The target was a periplasmic heavy metal sensor from Prevotella.

Target sequence: MLKRNTFIILMLLICTFSGFAQRHFNPELFKIQLHKYILEKVQLSNQEKIAFFPIYDQMLNKRRGIFMQLRAIYHTKPVSEQQAKALIAKSDKLEIELKHIEKTYHQQLLRVISARKLCYILKAERHFHRMILKKIAEK

Starting minibinder sequence: SAKEEVEFAWFAFMDFASSPVDKDDEEDIALAKMAPQFSDLFKYYESNPNYTEEEAEELLEKHRKLYEEVEKRAEAARKAK

The two are predicted to dock like this:
Amino acid sequence: MLKRNTFIILMLLICTFSGFAQRHFNPELFKIQLHKYILEKVQLSNQEKIAFFPIYDQMLNKRRGIFMQLRAIYHTKPVSEQQAKALIAKSDKLEIELKHIEKTYHQQLLRVISARKLCYILKAERHFHRMILKKIAEK
Amino acid sequence: SAKEEVEFAWFAFMDFASSPVDKDDEEDIALAKMAPQFSDLFKYYESNPNYTEEEAEELLEKHRKLYEEVEKRAEAARKAK
């Protein structure tokens, strides 16, 4: 029941925004929805919530910045061998940085919650993104 | 717009593909096994950054068909247990 109600609320929010302003797919709104999803899937004490989410959100922001740069590379059609070589090098560097960001923040998060809780949270995050792919497919 | 939906699908896919598979969830396993097909779909349209809204709608329809297959495989796997 709680999972169904949470899913319905999330779907209604997405549909509502899609109906009024498609370019208002708001990363901050999805962050709020991701927090809510995590809290419904993993029990965190009030102290854990206060310590965890500020660090977690910093990681999300840095990851999103990397994804935005990677997307810009994918939209660039190289016009020369030299440009193509530079695009490959830049994308490789960005993918390495992405893993470095994840490693650094996972280490910080492990200081404020147990490793088992972090594993469950990362699983919930993955499930949330899968739900987004499913929702887009249902349109 | 359809192009904006393609962009959000791509971001969600990048996040999904960069994380460990949930071995206890048959939909997760099925999507992970089909991830190369989704990747090929996105790369096909991403190689032309000037694709039209009509082309984005075609990508979204192919995405829908692929996800239906994910759900069918997940259901079949659950029934086999």

All structures and outcomes were computed rather than measured, with each effect judged by comparing predicted interfaces.

## Round 1: Asp28

With serine installed in place of Asp28, the binder was predicted to bind about as well as the starting design, which was retained. This helix 2 aspartate had formed salt bridges with target Arg126 and Arg130, whereas serine only hydrogen-bonded to Arg130. The pose shifted, and new packing against target Phe30 and Arg64 may have offset the loss.

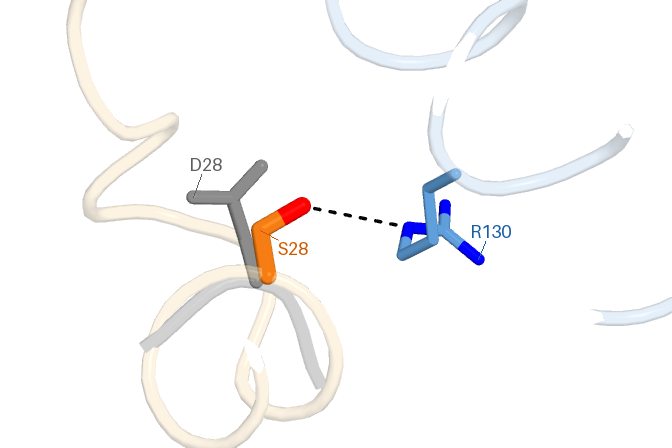
Serine (orange) in place of Asp28 (gray) is shown with target Arg130 (blue), with the old binder overlaid on the new pose. Each close-up shows one of several predicted models, with close polar atoms joined by dashes; the description keeps to bonds found in a majority of the models.

## Round 2: Tyr67

A helix 3 change, isoleucine in place of Tyr67, strengthened predicted binding and was carried forward. Both side chains lay against target Leu133, Lys134 and Ala137, so local contacts did not explain the gain. The smaller residue may have let the binder settle differently: the pose shifted, moving binder Glu7 from target Arg71 to Phe25.

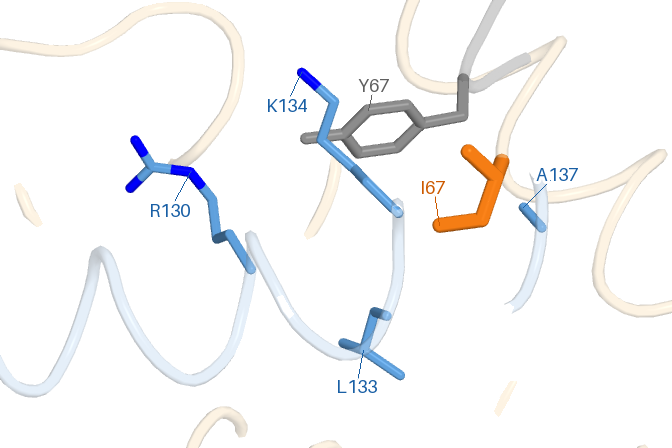
Isoleucine in place of Tyr67 is shown with target Arg130, Leu133, Lys134 and Ala137.

## Round 3: Phe16

Once glutamate was introduced in place of Phe16, the modelled interaction weakened greatly, and the change was dropped. The helix 1 ring had rested against target Arg126, His129 and Arg130. Glutamate added a salt bridge to Arg126 and hydrogen bonds to His129 but lost Arg130, suggesting that charge pairing could not replace aromatic packing along the arginine side chains.

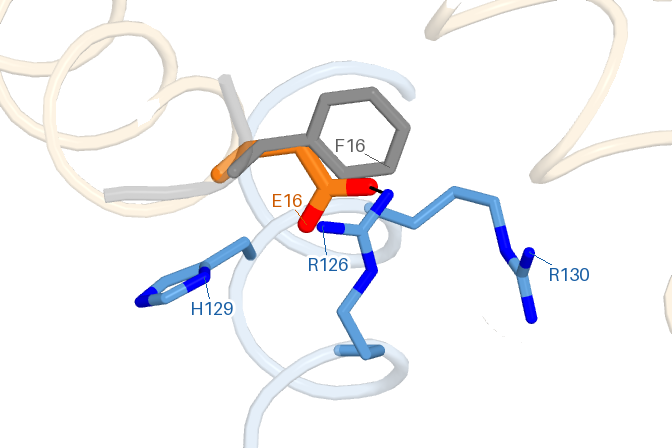
Glutamate in place of Phe16 is shown with target Arg126, His129 and Arg130.

## Round 4: Glu46

With glutamine in place of Glu46, the binder was predicted to be inferior to the best design so far, which was kept. The neutral amide in helix 2 gave up a salt bridge to target Arg71, and a backbone hydrogen bond to target His75 appeared as the pose shifted. Losing the Arg71 contact without adding packing at this position probably contributed.

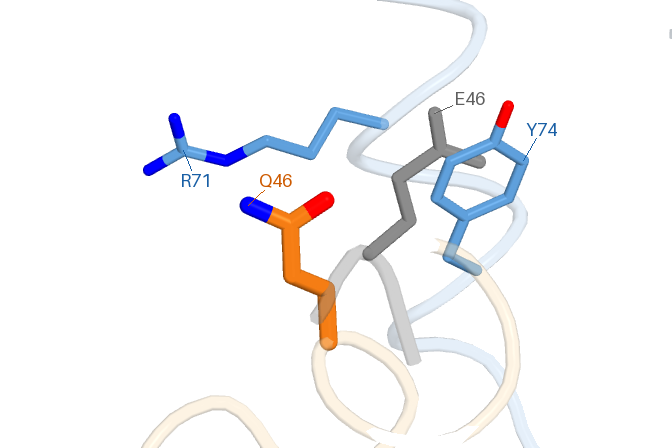
Glutamine in place of Glu46 is shown with target Arg71 and Tyr74, with the old binder overlaid on the new pose.

## Round 5: Val21

A loop change, glutamine in place of Val21, weakened predicted binding and was discarded. Either residue only grazed target Arg126. Elsewhere, binder Ala12 lost contact with target His129 and binder Asp28 gained packing against Arg126, but these small differences offered no clear explanation.

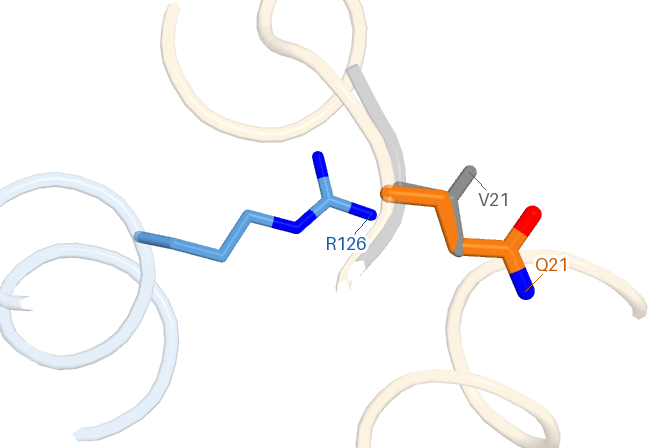
Glutamine in place of Val21 is shown with target Arg126.

## Round 6: Glu7, Pro20 and Lys62

Once aspartate was introduced in place of Glu7, leucine in place of Pro20 and arginine in place of Lys62, the modelled interaction weakened sharply, and none was kept. In a shifted pose, helix 1 residue 7 traded its contacts with target Phe25 for a salt bridge to Arg71. Loop residue 20 lost its packing against target Glu102, while helix 3 residue 62 made no stable target contact before or after. No single change could be blamed.

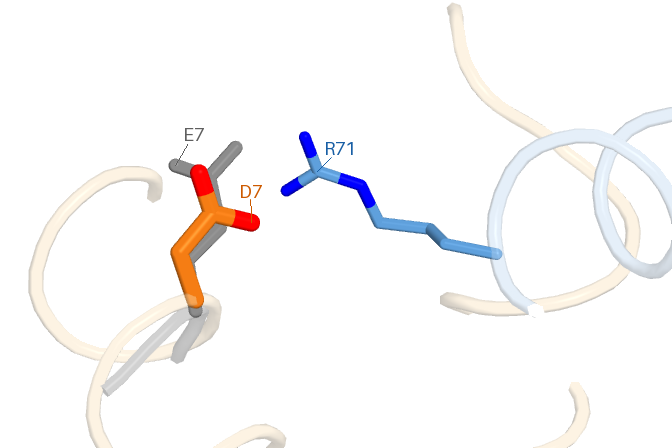
Aspartate in place of Glu7 is shown with target Arg71, with the old binder overlaid on the new pose.

## Round 7: Asp28

With tyrosine in place of Asp28, the binder was predicted to be far inferior, so aspartate stayed. The variant could not be placed reliably on the target. A bulky, neutral ring presumably fitted poorly where the short carboxylate had paired with target Arg126 and Arg130.

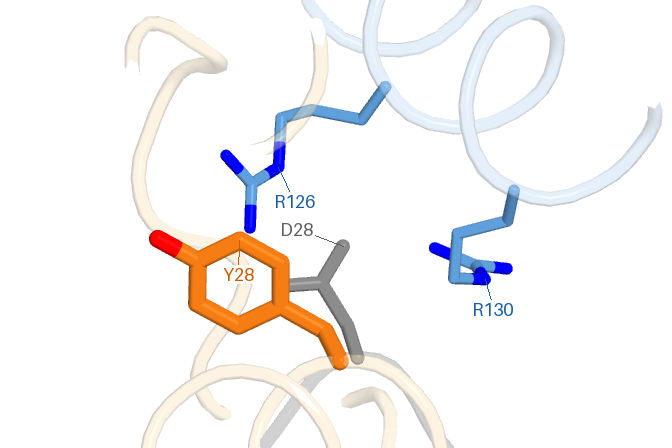
Tyrosine in place of Asp28 is shown with target Arg126 and Arg130, with the variant overlaid on the earlier pose.

## Round 8: Phe11, Pro36 and Ile67

A combination of valine in place of Phe11, methionine in place of Pro36 and leucine in place of Ile67 greatly weakened predicted binding and was rejected. Binder Phe11 in helix 1 had contacted target Phe25, Phe30 and Arg64, Pro36 in helix 2 had met target Tyr74, and Ile67 had covered the patch around target Leu133. No dependable pose emerged, and the individual effects could not be separated.

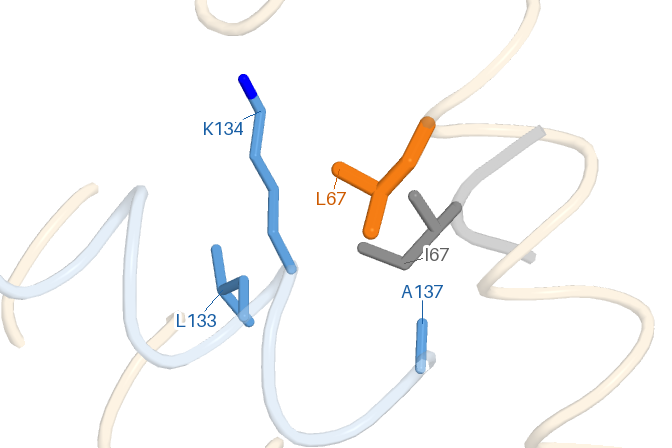
Leucine in place of Ile67 is shown with target Leu133, Lys134 and Ala137.

## Round 9: Glu46

Once phenylalanine was introduced in place of Glu46, the modelled interaction strengthened, and the change joined Ile67 in the best design so far. The salt bridge to target Arg71 gave way to packing against Arg71 and Tyr74 and a backbone hydrogen bond to His75. Glutamine had made that hydrogen bond too, so the ring, whose flat face suits arginine and tyrosine neighbours, was the likelier source of the gain.

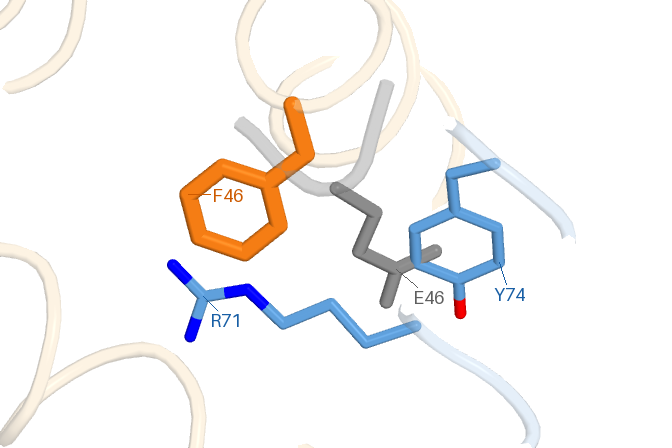
Phenylalanine in place of Glu46 is shown with target Arg71 and Tyr74, with the old binder overlaid on the new pose.

## Round 10: Tyr51

With glutamate in place of Tyr51, the binder was expected to bind less well, and tyrosine was retained. This loop residue had only brushed target Arg71, whereas glutamate formed a salt bridge with it and hydrogen-bonded to target His75. Binder Pro49 lost its packing against His75, although the contacts did not clearly account for the decline.

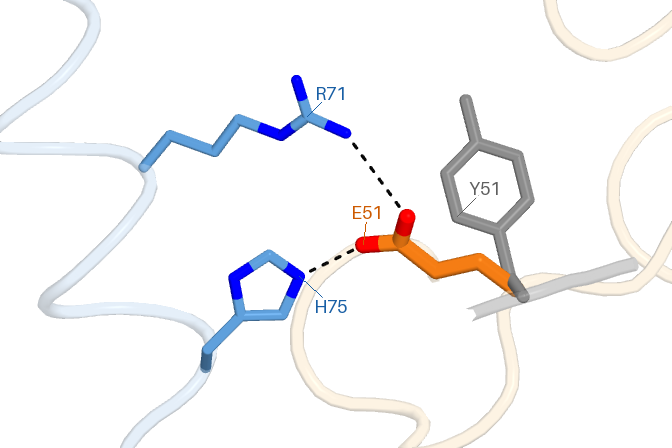
Glutamate in place of Tyr51 is shown with target Arg71 and His75.

## Round 11: Asp25

A loop change, alanine in place of Asp25, left predicted binding about as it was and was not adopted. It removed a salt bridge to target Arg130. Binder Glu27 and Asp28 also paired with that arginine, which may have made the bridge dispensable.

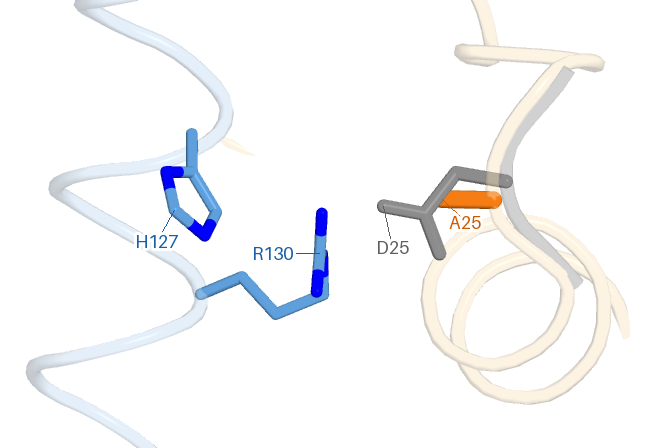
Alanine in place of Asp25 is shown with target His127 and Arg130.

## Round 12: Glu71

Once aspartate was introduced in place of binder Glu71, the modelled interaction persisted essentially unaltered, and glutamate stayed. The shorter acid in helix 3 preserved the salt bridge to target Lys134, whose flexible side chain could plausibly reach either partner.

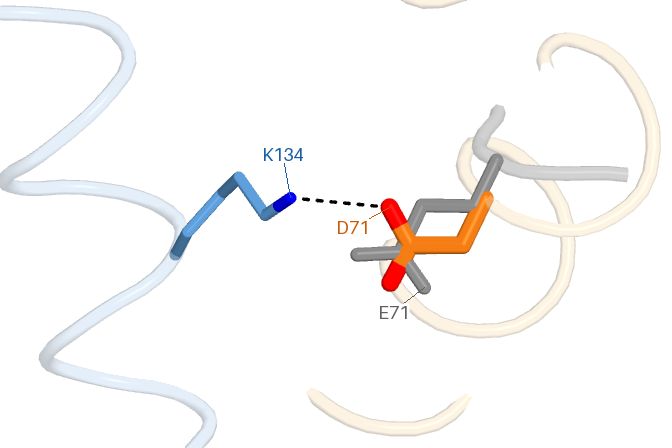
Aspartate in place of Glu71 is shown with target Lys134.

## Round 13: Ala32

With tryptophan in place of Ala32, the binder was predicted to be roughly equivalent, and the change was set aside. Both residues made only marginal contact with target Arg126 from helix 2, so the large ring apparently found little target surface to cover.

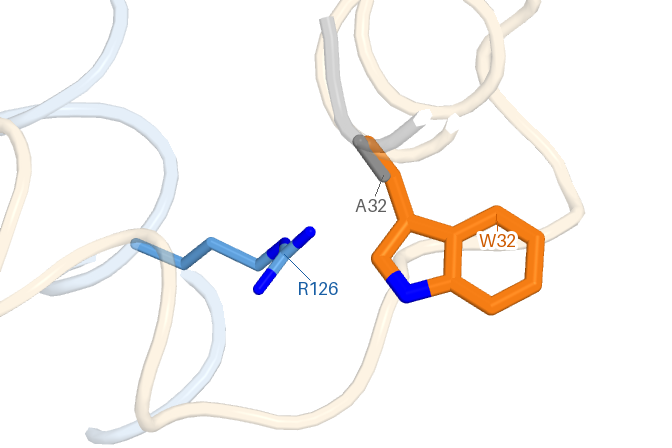
Tryptophan in place of Ala32 is shown with target Arg126.

## Round 14: Trp10

A helix 1 change, phenylalanine in place of Trp10, weakened predicted binding and was not kept. Tryptophan had spanned target Phe67, Met68, Arg71 and Tyr74, but phenylalanine reached only Arg71 and Tyr74. The lost hydrophobic coverage was the likely cost.

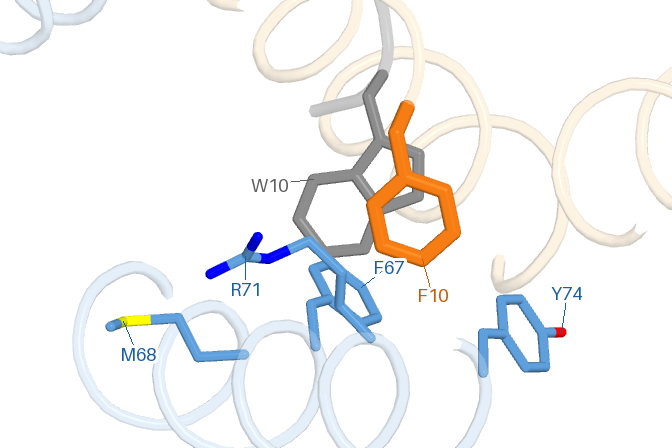
Phenylalanine in place of Trp10 is shown with target Phe67, Met68, Arg71 and Tyr74.

## Round 15: Asp28

Once glutamine was introduced in place of Asp28, the modelled interaction weakened greatly, and aspartate was retained. No reliable pose was obtained. Serine had been tolerated, albeit in the starting design, so the loss of salt bridges to target Arg126 and Arg130 seemed an incomplete explanation. Added size, shared by glutamine and tyrosine, probably mattered.

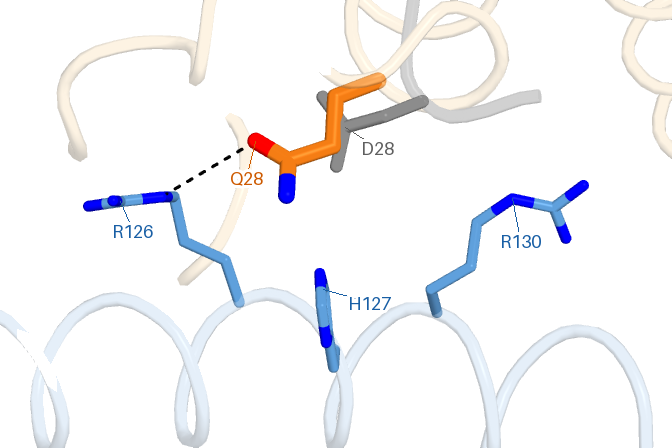
Glutamine in place of Asp28 is shown with target Arg126, His127 and Arg130.

## Round 16: Glu4

With tryptophan in place of Glu4, the binder was expected to bind about equally well, and the change was not carried forward. Near the start of helix 1, glutamate had scarcely reached target His24, while tryptophan lay against Arg23 and His24. Extra packing at this edge of the site appeared to add little.

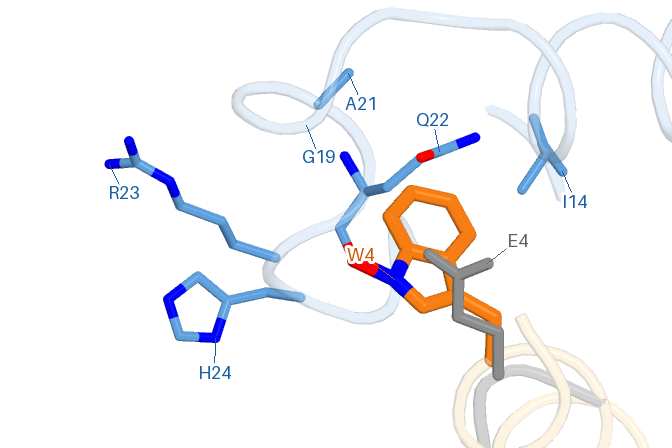
Tryptophan in place of Glu4 is shown with target residues including Gln22, Arg23 and His24.

## Round 17: Phe8, Phe11 and Asp15

A helix 1 combination of lysine in place of Phe8, tyrosine in place of Phe11 and asparagine in place of Asp15 strengthened predicted binding and was kept. Lys8 retained contact with target Phe25 and Phe30 and also reached Ile132 and Ile136, plausibly through its long aliphatic stem. Tyr11 gained target Phe30 and lost Met68. Asn15 replaced the salt bridge to target Arg63 with a hydrogen bond and still lay against Phe67 and His129, though without hydrogen-bonding to the latter. The gain could be assigned only to the combination.

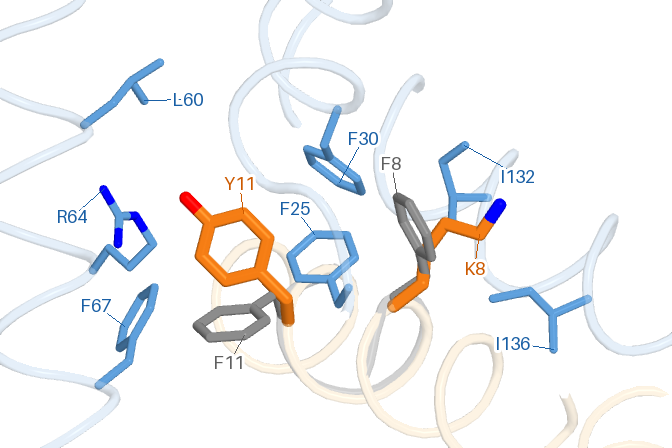
Lysine in place of Phe8 and tyrosine in place of Phe11 are shown with target residues including Phe25, Phe30, Arg64, Phe67, Ile132 and Ile136.

## Final design

The best design overall came from round 17. It carried Lys8, Tyr11, Asn15, Phe46 and Ile67, had a confidently modelled interface, and was predicted to bind far better than the starting design.

Final sequence: SAKEEVEKAWYAFMNFASSPVDKDDEEDIALAKMAPQFSDLFKYYFSNPNYTEEEAEELLEKHRKLIEEVEKRAEAARKAK

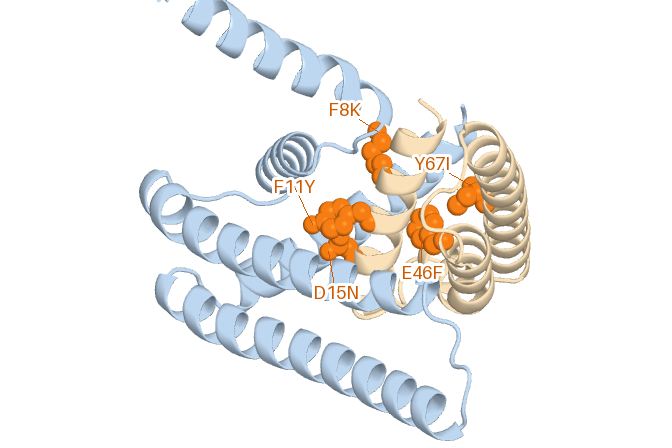
The final complex is shown with the target in pale blue, the binder in pale orange and the side chains that differ from the start as orange spheres.

## What the predictions favored

The predictions favored broad packing along binder helix 1: tryptophan at position 10 against target Phe67, Met68 and Arg71, and phenylalanine at 16 against target Arg126 and Arg130. Binder Lys8, Tyr11 and Asn15 were favored as a set, covering the hydrophobic surface around target Phe25, Phe30 and Phe67. Beyond that helix, the preferred residues were an aromatic at 46 against target Arg71 and Tyr74, isoleucine rather than tyrosine at 67 against target Leu133 and Ala137, and a short side chain such as aspartate at 28 beside target Arg126 and Arg130.

They argued against larger residues at binder position 28, a smaller ring at 10, glutamate at 16 or 51, and glutamine at 21 or 46. Added bulk at 4 or 32, removal of the acid at 25 and a shorter acid at 71 made little difference. Although the site was rich in arginine, the predictions preferred an aromatic ring to glutamate at binder positions 16, 46 and 51, even though glutamate formed a salt bridge at each.